# Shaping a minibinder against a heavy-metal-associated domain

The target is a heavy-metal-associated domain-containing protein from Actinomycetes, possibly just one domain of it, and the binder is an 89-residue minibinder.

Target sequence: MRTLTFSVDGMRCRRCVRRATALVRDVDGVQAVTADAKSGLLTVLGTMTSSDIVASLRDTTFTAHLVAEEDRTES

Starting binder: DEEEEEEGLSAEEKEALIMAAIQFRRNSRYLRMSRREKRRLLRRIIRLLRRIERNGGELWLGENRYVSMSRRAVRRNIRMARRLIRLLQ

A model of the two together, with the target as the first chain:
């Protein structure tokens, strides 16, 4: 189980947050997605990889950049 | 959300509870809490998860903060939290 935090370009309004989180939530291994429209940060909890999340937003207006990873107990 | 949005928690605190619930068994802060504090926390988590469930797996926790979980993940975490409350009896 890991927690990944991304800075997501293009995710600064409530509608954008809903669109981006829906795409990310459907990635295999994702248990929860949280996002903050003010900061543009999106946090994912699950067994997925950062590559899985970046790929889920490919061909959209969103671009994800990994800024933090926490996986001390479950990797 | 600060005016008793489900237990009087800020959006940031609600987000932390959801994330802690999913990772719950290994969280060092949780392990240091008393049995009563643990039960109280778990009940707050269940209420928040039920609200997420009622909204189809997603919920605005405040003006800018949003959570999304699959229905399966929500149900699993509710069951786990209830199980933990029983063990803390």
């Amino acid at each position: 189980m890991r927690t990944l935090t991304f800075s997501v370009d293009g995710m600064r309004c409530r509608r954008c947050v809903r669109r981006a989180t829906a795409l990310v939530r459907d990635v295999d291994g994702v248990q929860a997605v949280t996002a903050d429209a003010k900061s543009g940060l999106l946090t994912v909890l699950g067994t997925m990889t950062s590559s899985d999340i970046v790929a889920s937003l490919r061909d959209t207006t969103f671009t994800a950049h990994l800024v933090a990873e926490e996986d001390r107990t479950e990797s | 959300d600060e005016e008793e949005e489900e237990e009087g928690l800020s959006a940031e605190e609600k987000e932390a509870l959801i994330m802690a619930a999913i990772q719950f068994r290994r969280n060092s802060r949780y392990l240091r809490m008393s049995r009563r504090e643990k039960r109280r926390l778990l009940r707050r988590i269940i209420r928040l998860l039920r609200r997420i469930e009622r909204n189809g797996g997603e919920l605005w926790l405040g003006e800018n903060r949003y959570v999304s979980m699959s229905r399966r993940a929500v149900r699993r975490n509710i069951r786990m939290a209830r199980r933990l409350i029983r063990l803390l009896q």

The site spans a target helix (Arg14 to Arg25), a strand and loop (Gln31 to Lys38), and neighbouring strand residues such as Leu45. The binder's strand 2 pairs with the target's backbone at Val33 and Ala35, while its helices 1 and 4 rest against the target's sheet.

All structures and outcomes here are computed predictions, untested in the laboratory. Each mutant changes the binder and is compared with the reference, the best design so far.

## Strand 2 and the flanking helices

We begin with E15L, R65E and S68L. Glu15 in helix 1 hydrogen-bonds to target Thr34; on strand 2, Arg65 forms a salt bridge with target Asp36 and Ser68 hydrogen-bonds to target Arg25. The modelled interface holds about steady, so the reference stays. Those polar bonds vanish and Glu65 faces a like charge, but Leu68 packs against target Thr21, Ala22 and Arg25, perhaps compensating.

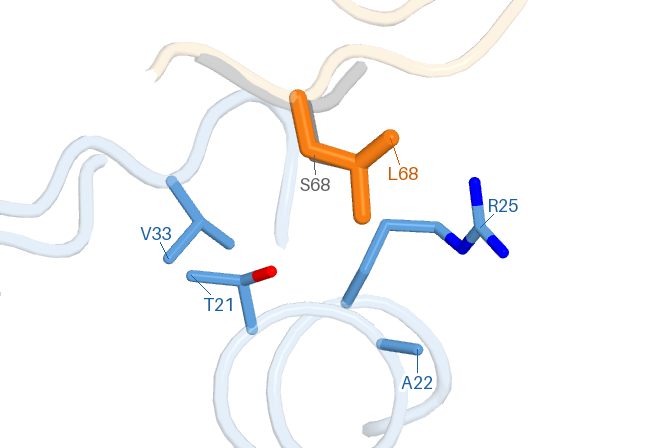
S68L beside target Thr21, Ala22, Arg25 and Val33, with the old side chain gray, the new one orange and target residues blue. Only one of the repeated predictions is pictured each time, with dashes for its possible hydrogen bonds; only those that persist from model to model count as bonds in the text.

Next come M19H in helix 1 and N77H in helix 4. Met19 rests on target Leu45, and Asn77 only grazes target Gln31. The modelled interface improves greatly, and this mutant becomes the reference. His19 still lies on Leu45, while His77 hydrogen-bonds to Gln31. Histidine's longer reach at 77 may help, though neither change is tested alone.

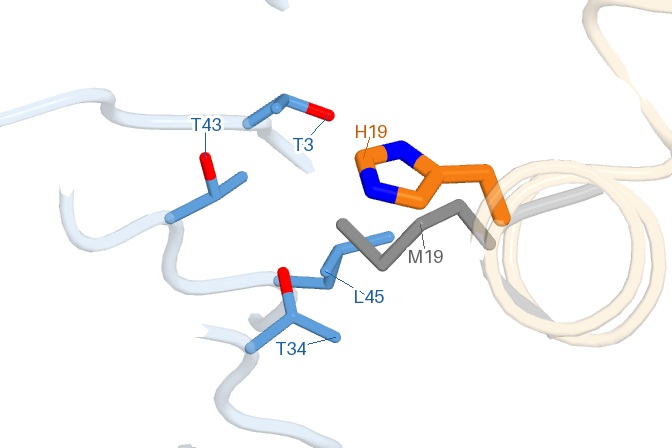
M19H with target Thr3, Thr34, Thr43 and Leu45.

S70T adds a methyl group to a loop serine that brushes target Arg25. The modelled interface deteriorates. Thr70 gains contacts with target Arg25 and Gln31, but binder Ile22 loses target Met1, Gln31 and Ala32. The local gain seems to cost packing along helix 1.

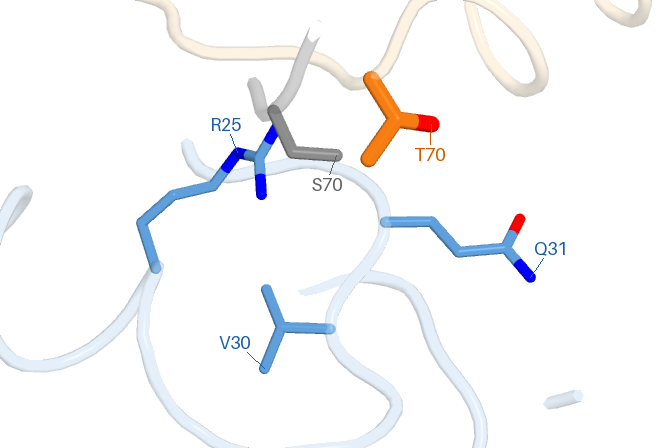
S70T near target Arg25, Val30 and Gln31.

R26A shortens a helix 1 arginine with no lasting target contact. The modelled interface is essentially unchanged, and the change is dropped. Ala26 merely skims target Glu74, suggesting that the long side chain contributes little here.

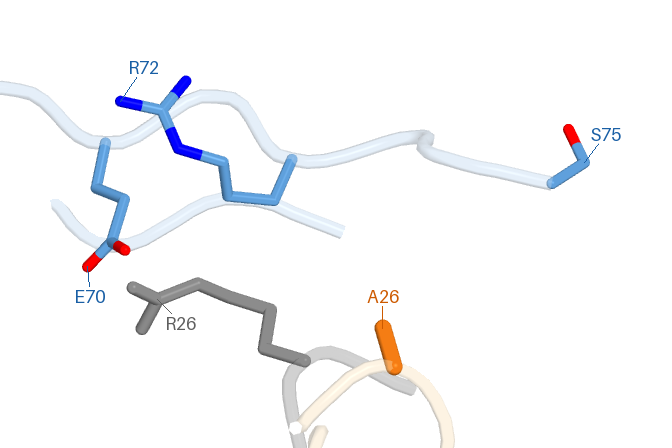
R26A with target Glu70, Arg72 and Ser75.

R65H and Y66F alter neighbours on strand 2: Arg65 pairs with target Asp36, and Tyr66 lies across target Val17, Arg18 and Thr21. Here the modelled interface deteriorates sharply. Phe66 keeps tyrosine's contacts, whereas His65 touches Asp36 without a salt bridge. That makes position 65 the likelier cause, although Glu65 was tolerated in different company.

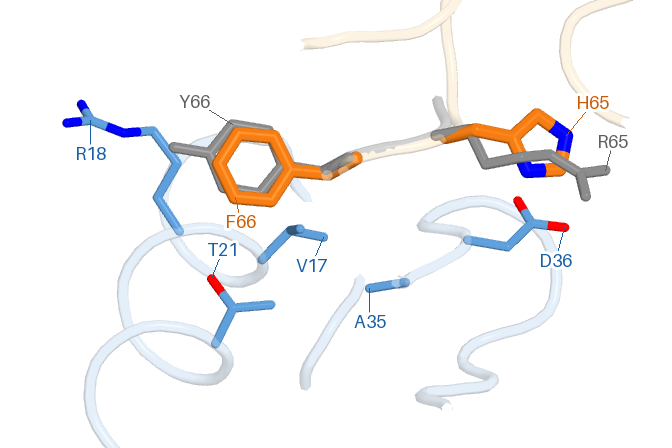
Y66F and R65H with target Val17, Arg18, Thr21, Ala35 and Asp36.

## Helix 1 and the target's sheet

E15Y puts an aromatic ring where glutamate hydrogen-bonds to and packs against target Thr34. A large deterioration of the modelled interface follows. Tyr15 keeps the bond and reaches target Ala35, but binder His19 leaves target Leu45, and binder Ile22 loses target Met1 and Gln31. The ring probably shifts the helix.

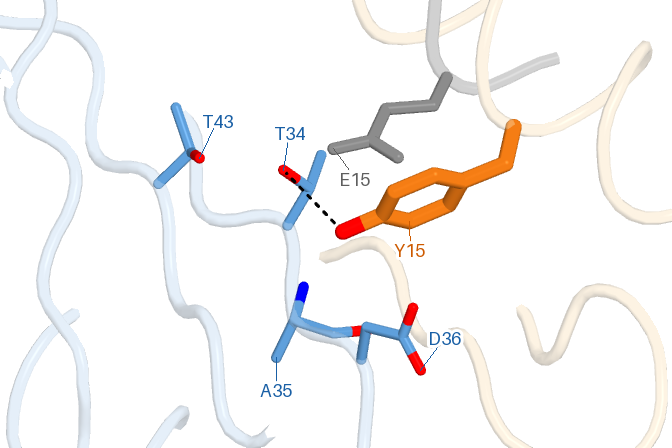
E15Y among target Thr34, Ala35, Asp36 and Thr43.

Also in helix 1 are I18L and Q23E. Ile18 lightly touches target Ala32 and Thr34; Gln23 hydrogen-bonds to target Thr3 and leans on Leu45. The modelled interface deteriorates. Leu18 remains marginal, and Glu23 keeps the bond but leaves Leu45. A charge may sit poorly beside that hydrophobic residue, though either change could be responsible.

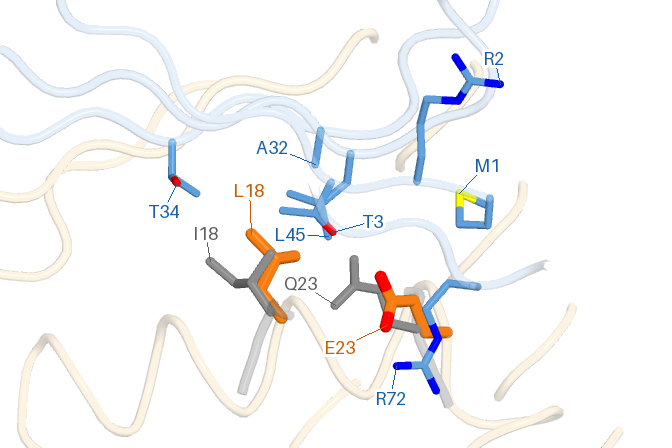
Q23E and I18L with target residues including Thr3, Ala32, Thr34 and Leu45.

V67E, R76Q and H77Y arrive together. Val67 on strand 2 packs against target Thr34, while Arg76 and His77 in helix 4 hydrogen-bond to target Gln31. The modelled interface deteriorates severely. Both helix 4 residues lose those bonds, with Tyr77 lying on target Leu45 instead. Glu67 bonds to Thr34 as binder Glu15 lets go, so it may simply displace an existing partner.

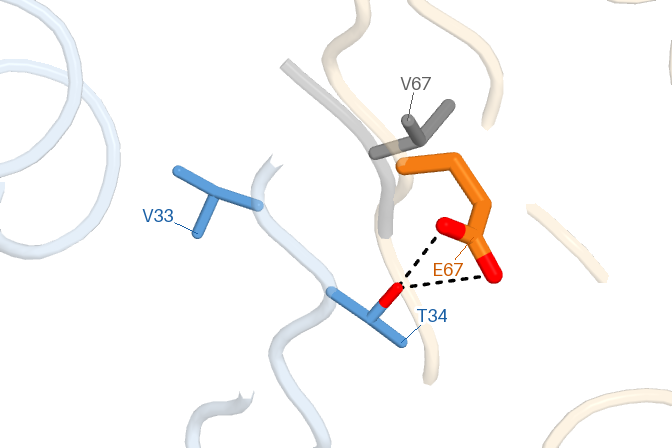
V67E beside target Val33 and Thr34.

## The loops and the strand edge

R26K in helix 1 accompanies G56A and G57E in the loop before strand 1. None of the original residues touches the target consistently. The modelled interface deteriorates greatly, and the binder can no longer be placed reliably. Glycine allows backbone angles that other residues resist, so the loop may be strained, but no contacts are available to test this.

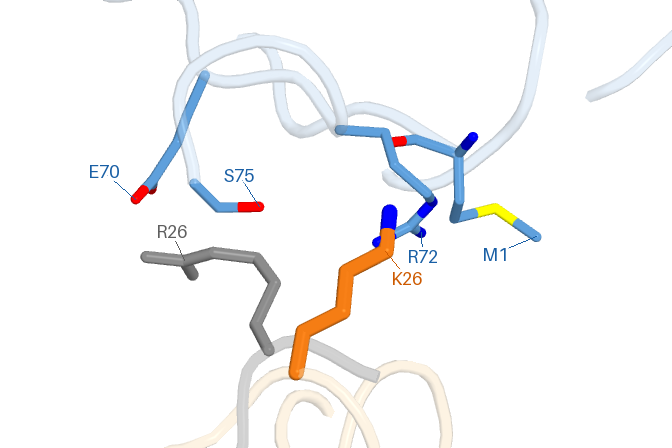
R26K, with the mutant laid onto the reference's pose, near target Met1, Glu70, Arg72 and Ser75.

R25L replaces the binder's own Arg25, a helix 1 residue without stable target contacts, and M69Q replaces a loop methionine resting on target Ala32. Under these changes the modelled interface deteriorates markedly. Leu25 stays clear and Gln69 still meets Ala32, but binder Ile22 and His77 lose contacts with target Gln31. A polar amide may suit this pocket less well than methionine, though R25L could act indirectly.

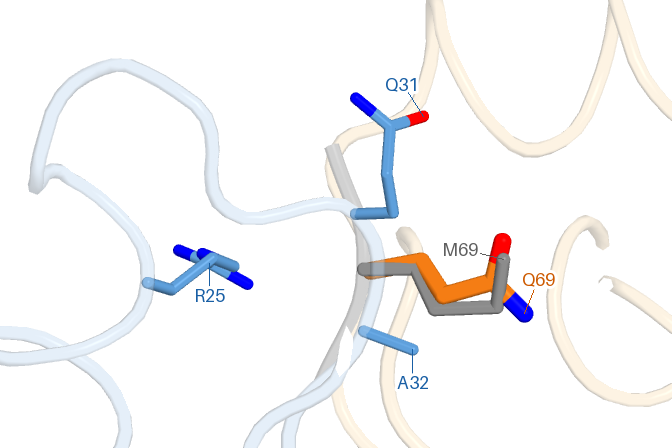
M69Q with target Arg25, Gln31 and Ala32.

R65E now comes with S68N, replacing the side chains that bond to target Asp36 and Arg25 respectively. The modelled interface deteriorates steeply. Asn68 bonds to target Thr21 and Arg25, but Glu65 faces Asp36's negative charge and binder His19 leaves target Leu45. Repulsion is plausible, yet Glu65 was tolerated alongside Leu15 and Leu68, so its cost apparently depends on context.

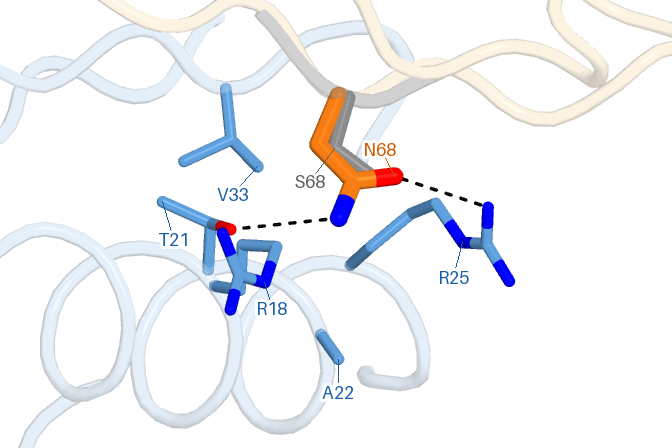
S68N with target Arg18, Thr21, Ala22, Arg25 and Val33.

N64D changes a loop asparagine that pairs with target Ala37's backbone and packs against Lys38. Little happens to the modelled interface, and the reference stands. Asp64 preserves both contacts despite approaching target Asp36. The backbone bond needs no particular side chain, and Lys38 may offset the repulsion.

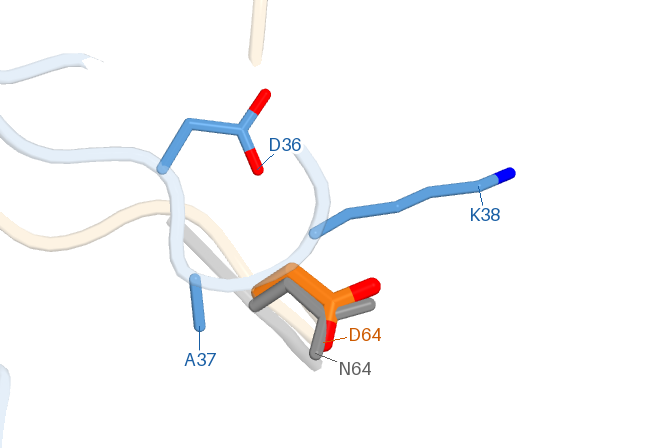
N64D near target Asp36, Ala37 and Lys38.

## The target's helix and sheet

The next mutant combines I18L, H19M and Y66P. Ile18 grazes target Ala32 and Thr34, His19 lies on target Leu45, and Tyr66 covers target Val17, Arg18 and Thr21. The modelled interface deteriorates heavily. Leu18 and Met19 make little or no contact, while Pro66 keeps Val17 and a backbone bond to target Ala35 but loses Arg18 and Thr21. Proline, lacking both an aromatic ring and a backbone NH, probably suits this strand poorly, though the other changes may contribute.

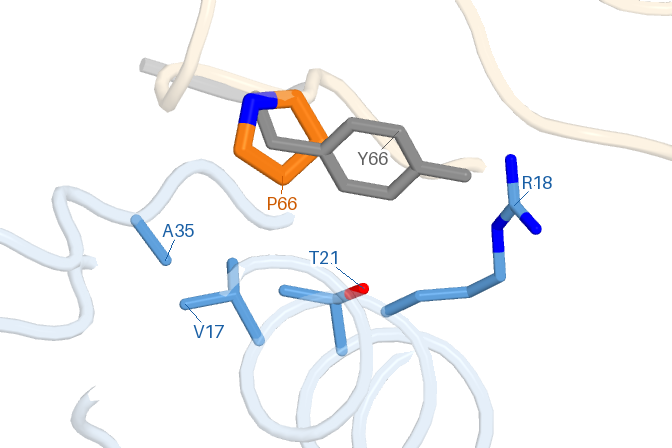
Y66P with target Val17, Arg18, Thr21 and Ala35.

I22V and Q23N shorten helix 1 side chains, and Y66F removes the hydroxyl from the ring on the target's helix. Ile22 touches target Met1, Gln31, Ala32 and Leu45, while Gln23 meets target Thr3 and Leu45. The modelled interface improves, giving a new reference. Val22 gives up only Ala32, Asn23 moves to Met1, and Phe66 preserves the ring's contacts. Binder Met69 gains a backbone bond to target Arg25. Smaller side chains may let the binder settle better, but no single change can take the credit.

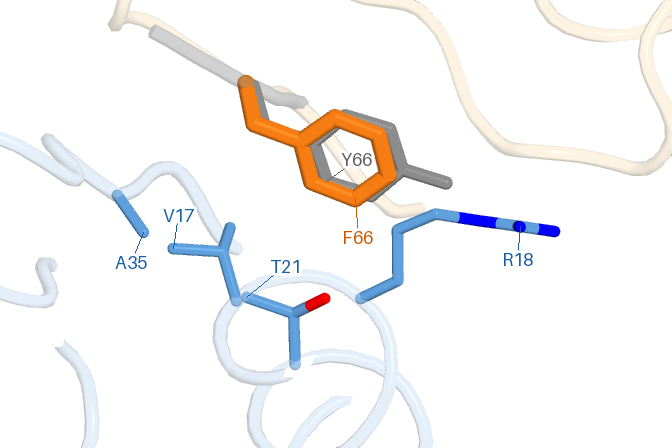
Y66F against target Val17, Arg18, Thr21 and Ala35.

E15H and G57D replace the glutamate bonded to target Thr34 and a loop glycine whose backbone now bonds to target Arg25. The modelled interface deteriorates by a wide margin. His15 keeps Thr34 and adds target Thr43, but Asp57 hardly reaches Arg25, and binder Met69 also loses its bond there. Both changes echo earlier setbacks: a ring at 15 and a side chain at 57.

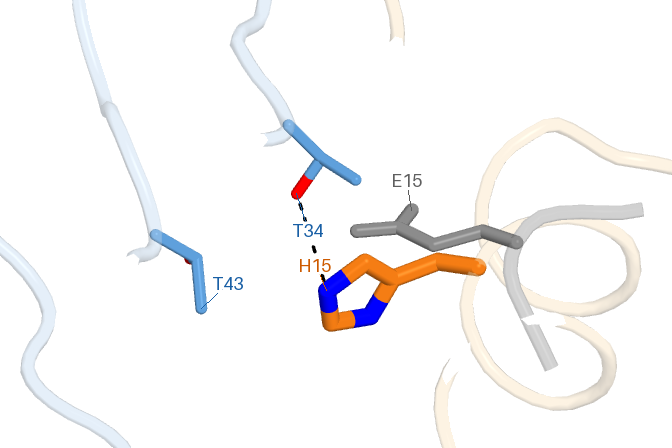
E15H beside target Thr34 and Thr43.

## Around target Asp36 and Arg14

R65H is tried alone, replacing the arginine paired with target Asp36. The modelled interface deteriorates sharply. His65 only packs against Asp36, and binder Glu15 loses target Thr34. Shorter and mostly uncharged, histidine seems a poor substitute here, and this change could account for the earlier result with Y66F.

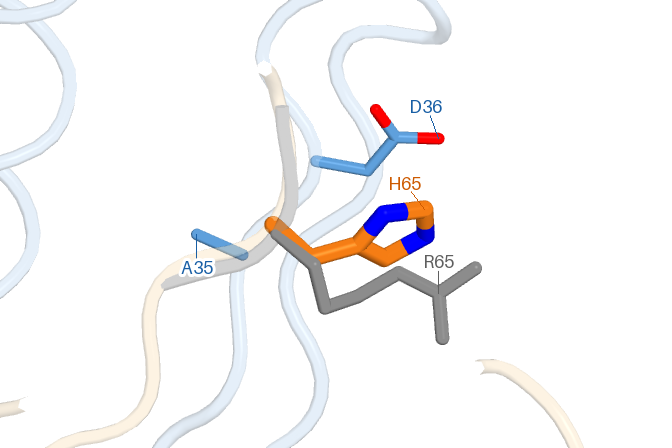
R65H with target Ala35 and Asp36.

F24I exchanges a helix 1 phenylalanine that makes no regular contact with the target. The modelled interface improves, and the mutant takes over as the reference. Ile24 also stays clear, and binder Val22 and Arg26 lose contacts with target Met1 and Arg72 respectively. The contacts do not explain the gain; packing within the binder might.

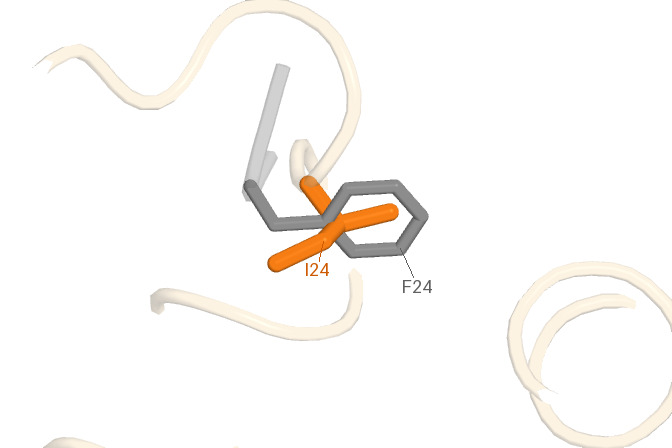
F24I, with no target residue close enough to draw.

R65W and R76E replace the arginine paired with target Asp36 and a helix 4 arginine now just brushing target Gln31. The modelled interface deteriorates. Trp65 packs against Asp36 and Glu76 remains peripheral, while binder Met69 loses its bond to target Arg25. Ring packing apparently does not make up for the salt bridge, though R76E may share the blame.

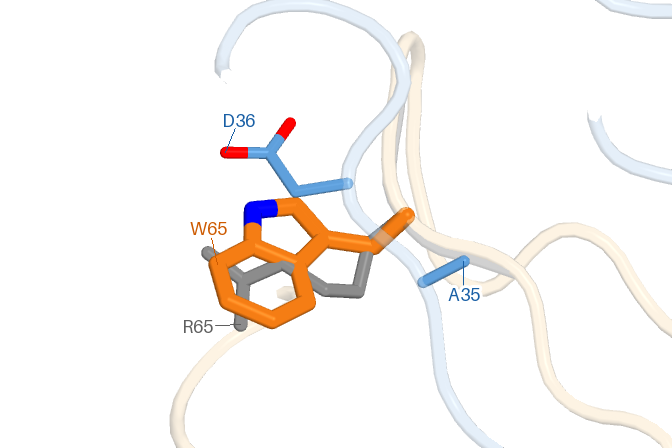
R65W beside target Ala35 and Asp36.

E63Q neutralizes a loop glutamate whose backbone bonds to target Arg14. The modelled interface stays much the same, and the change is not kept. Gln63 makes the same bond, which presumably does not depend on side-chain charge.

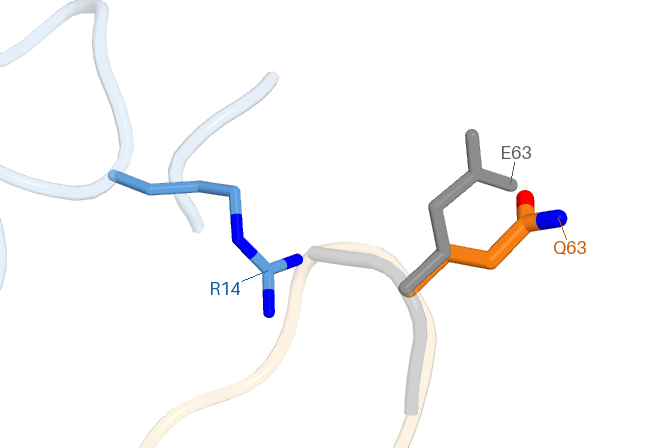
E63Q near target Arg14.

## What this target wants

The best design carries M19H, I22V, Q23N, F24I, Y66F and N77H. Its modelled interface is confidently predicted and greatly improved over the start.

Final binder: DEEEEEEGLSAEEKEALIHAAVNIRRNSRYLRMSRREKRRLLRRIIRLLRRIERNGGELWLGENRFVSMSRRAVRRHIRMARRLIRLLQ

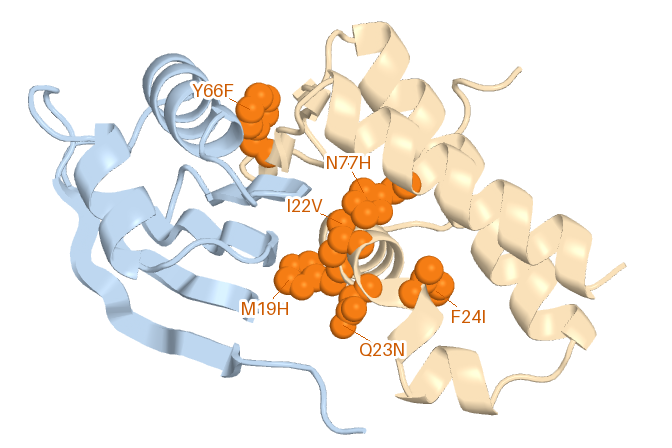
The final complex, target pale blue and binder pale orange, with side chains that differ from the start as orange spheres.

The predictions favor backbone pairing from binder positions 68, 66 and 64 to target Val33, Ala35 and Ala37. Along that edge, they favor arginine at 65 facing target Asp36, an aromatic ring at 66 over the target's helix, and serine at 68 bonding to target Arg25. Binder Trp60, never varied, covers target Arg14 and Val17.

On the sheet, the favored arrangement has binder Glu15 and Val67 at target Thr34, His19 and a compact Val22 at target Leu45, Met69 on target Ala32, and His77 bonding to target Gln31. Several of these preferences rest on combined changes.

Binder positions 26, 63 and 64 tolerate the single changes tried. The predictions discourage rings at 15 or 65, threonine at 70 and, less certainly, proline at 66 or replacing Gly57. They also warn against new contacts that unseat helix 1.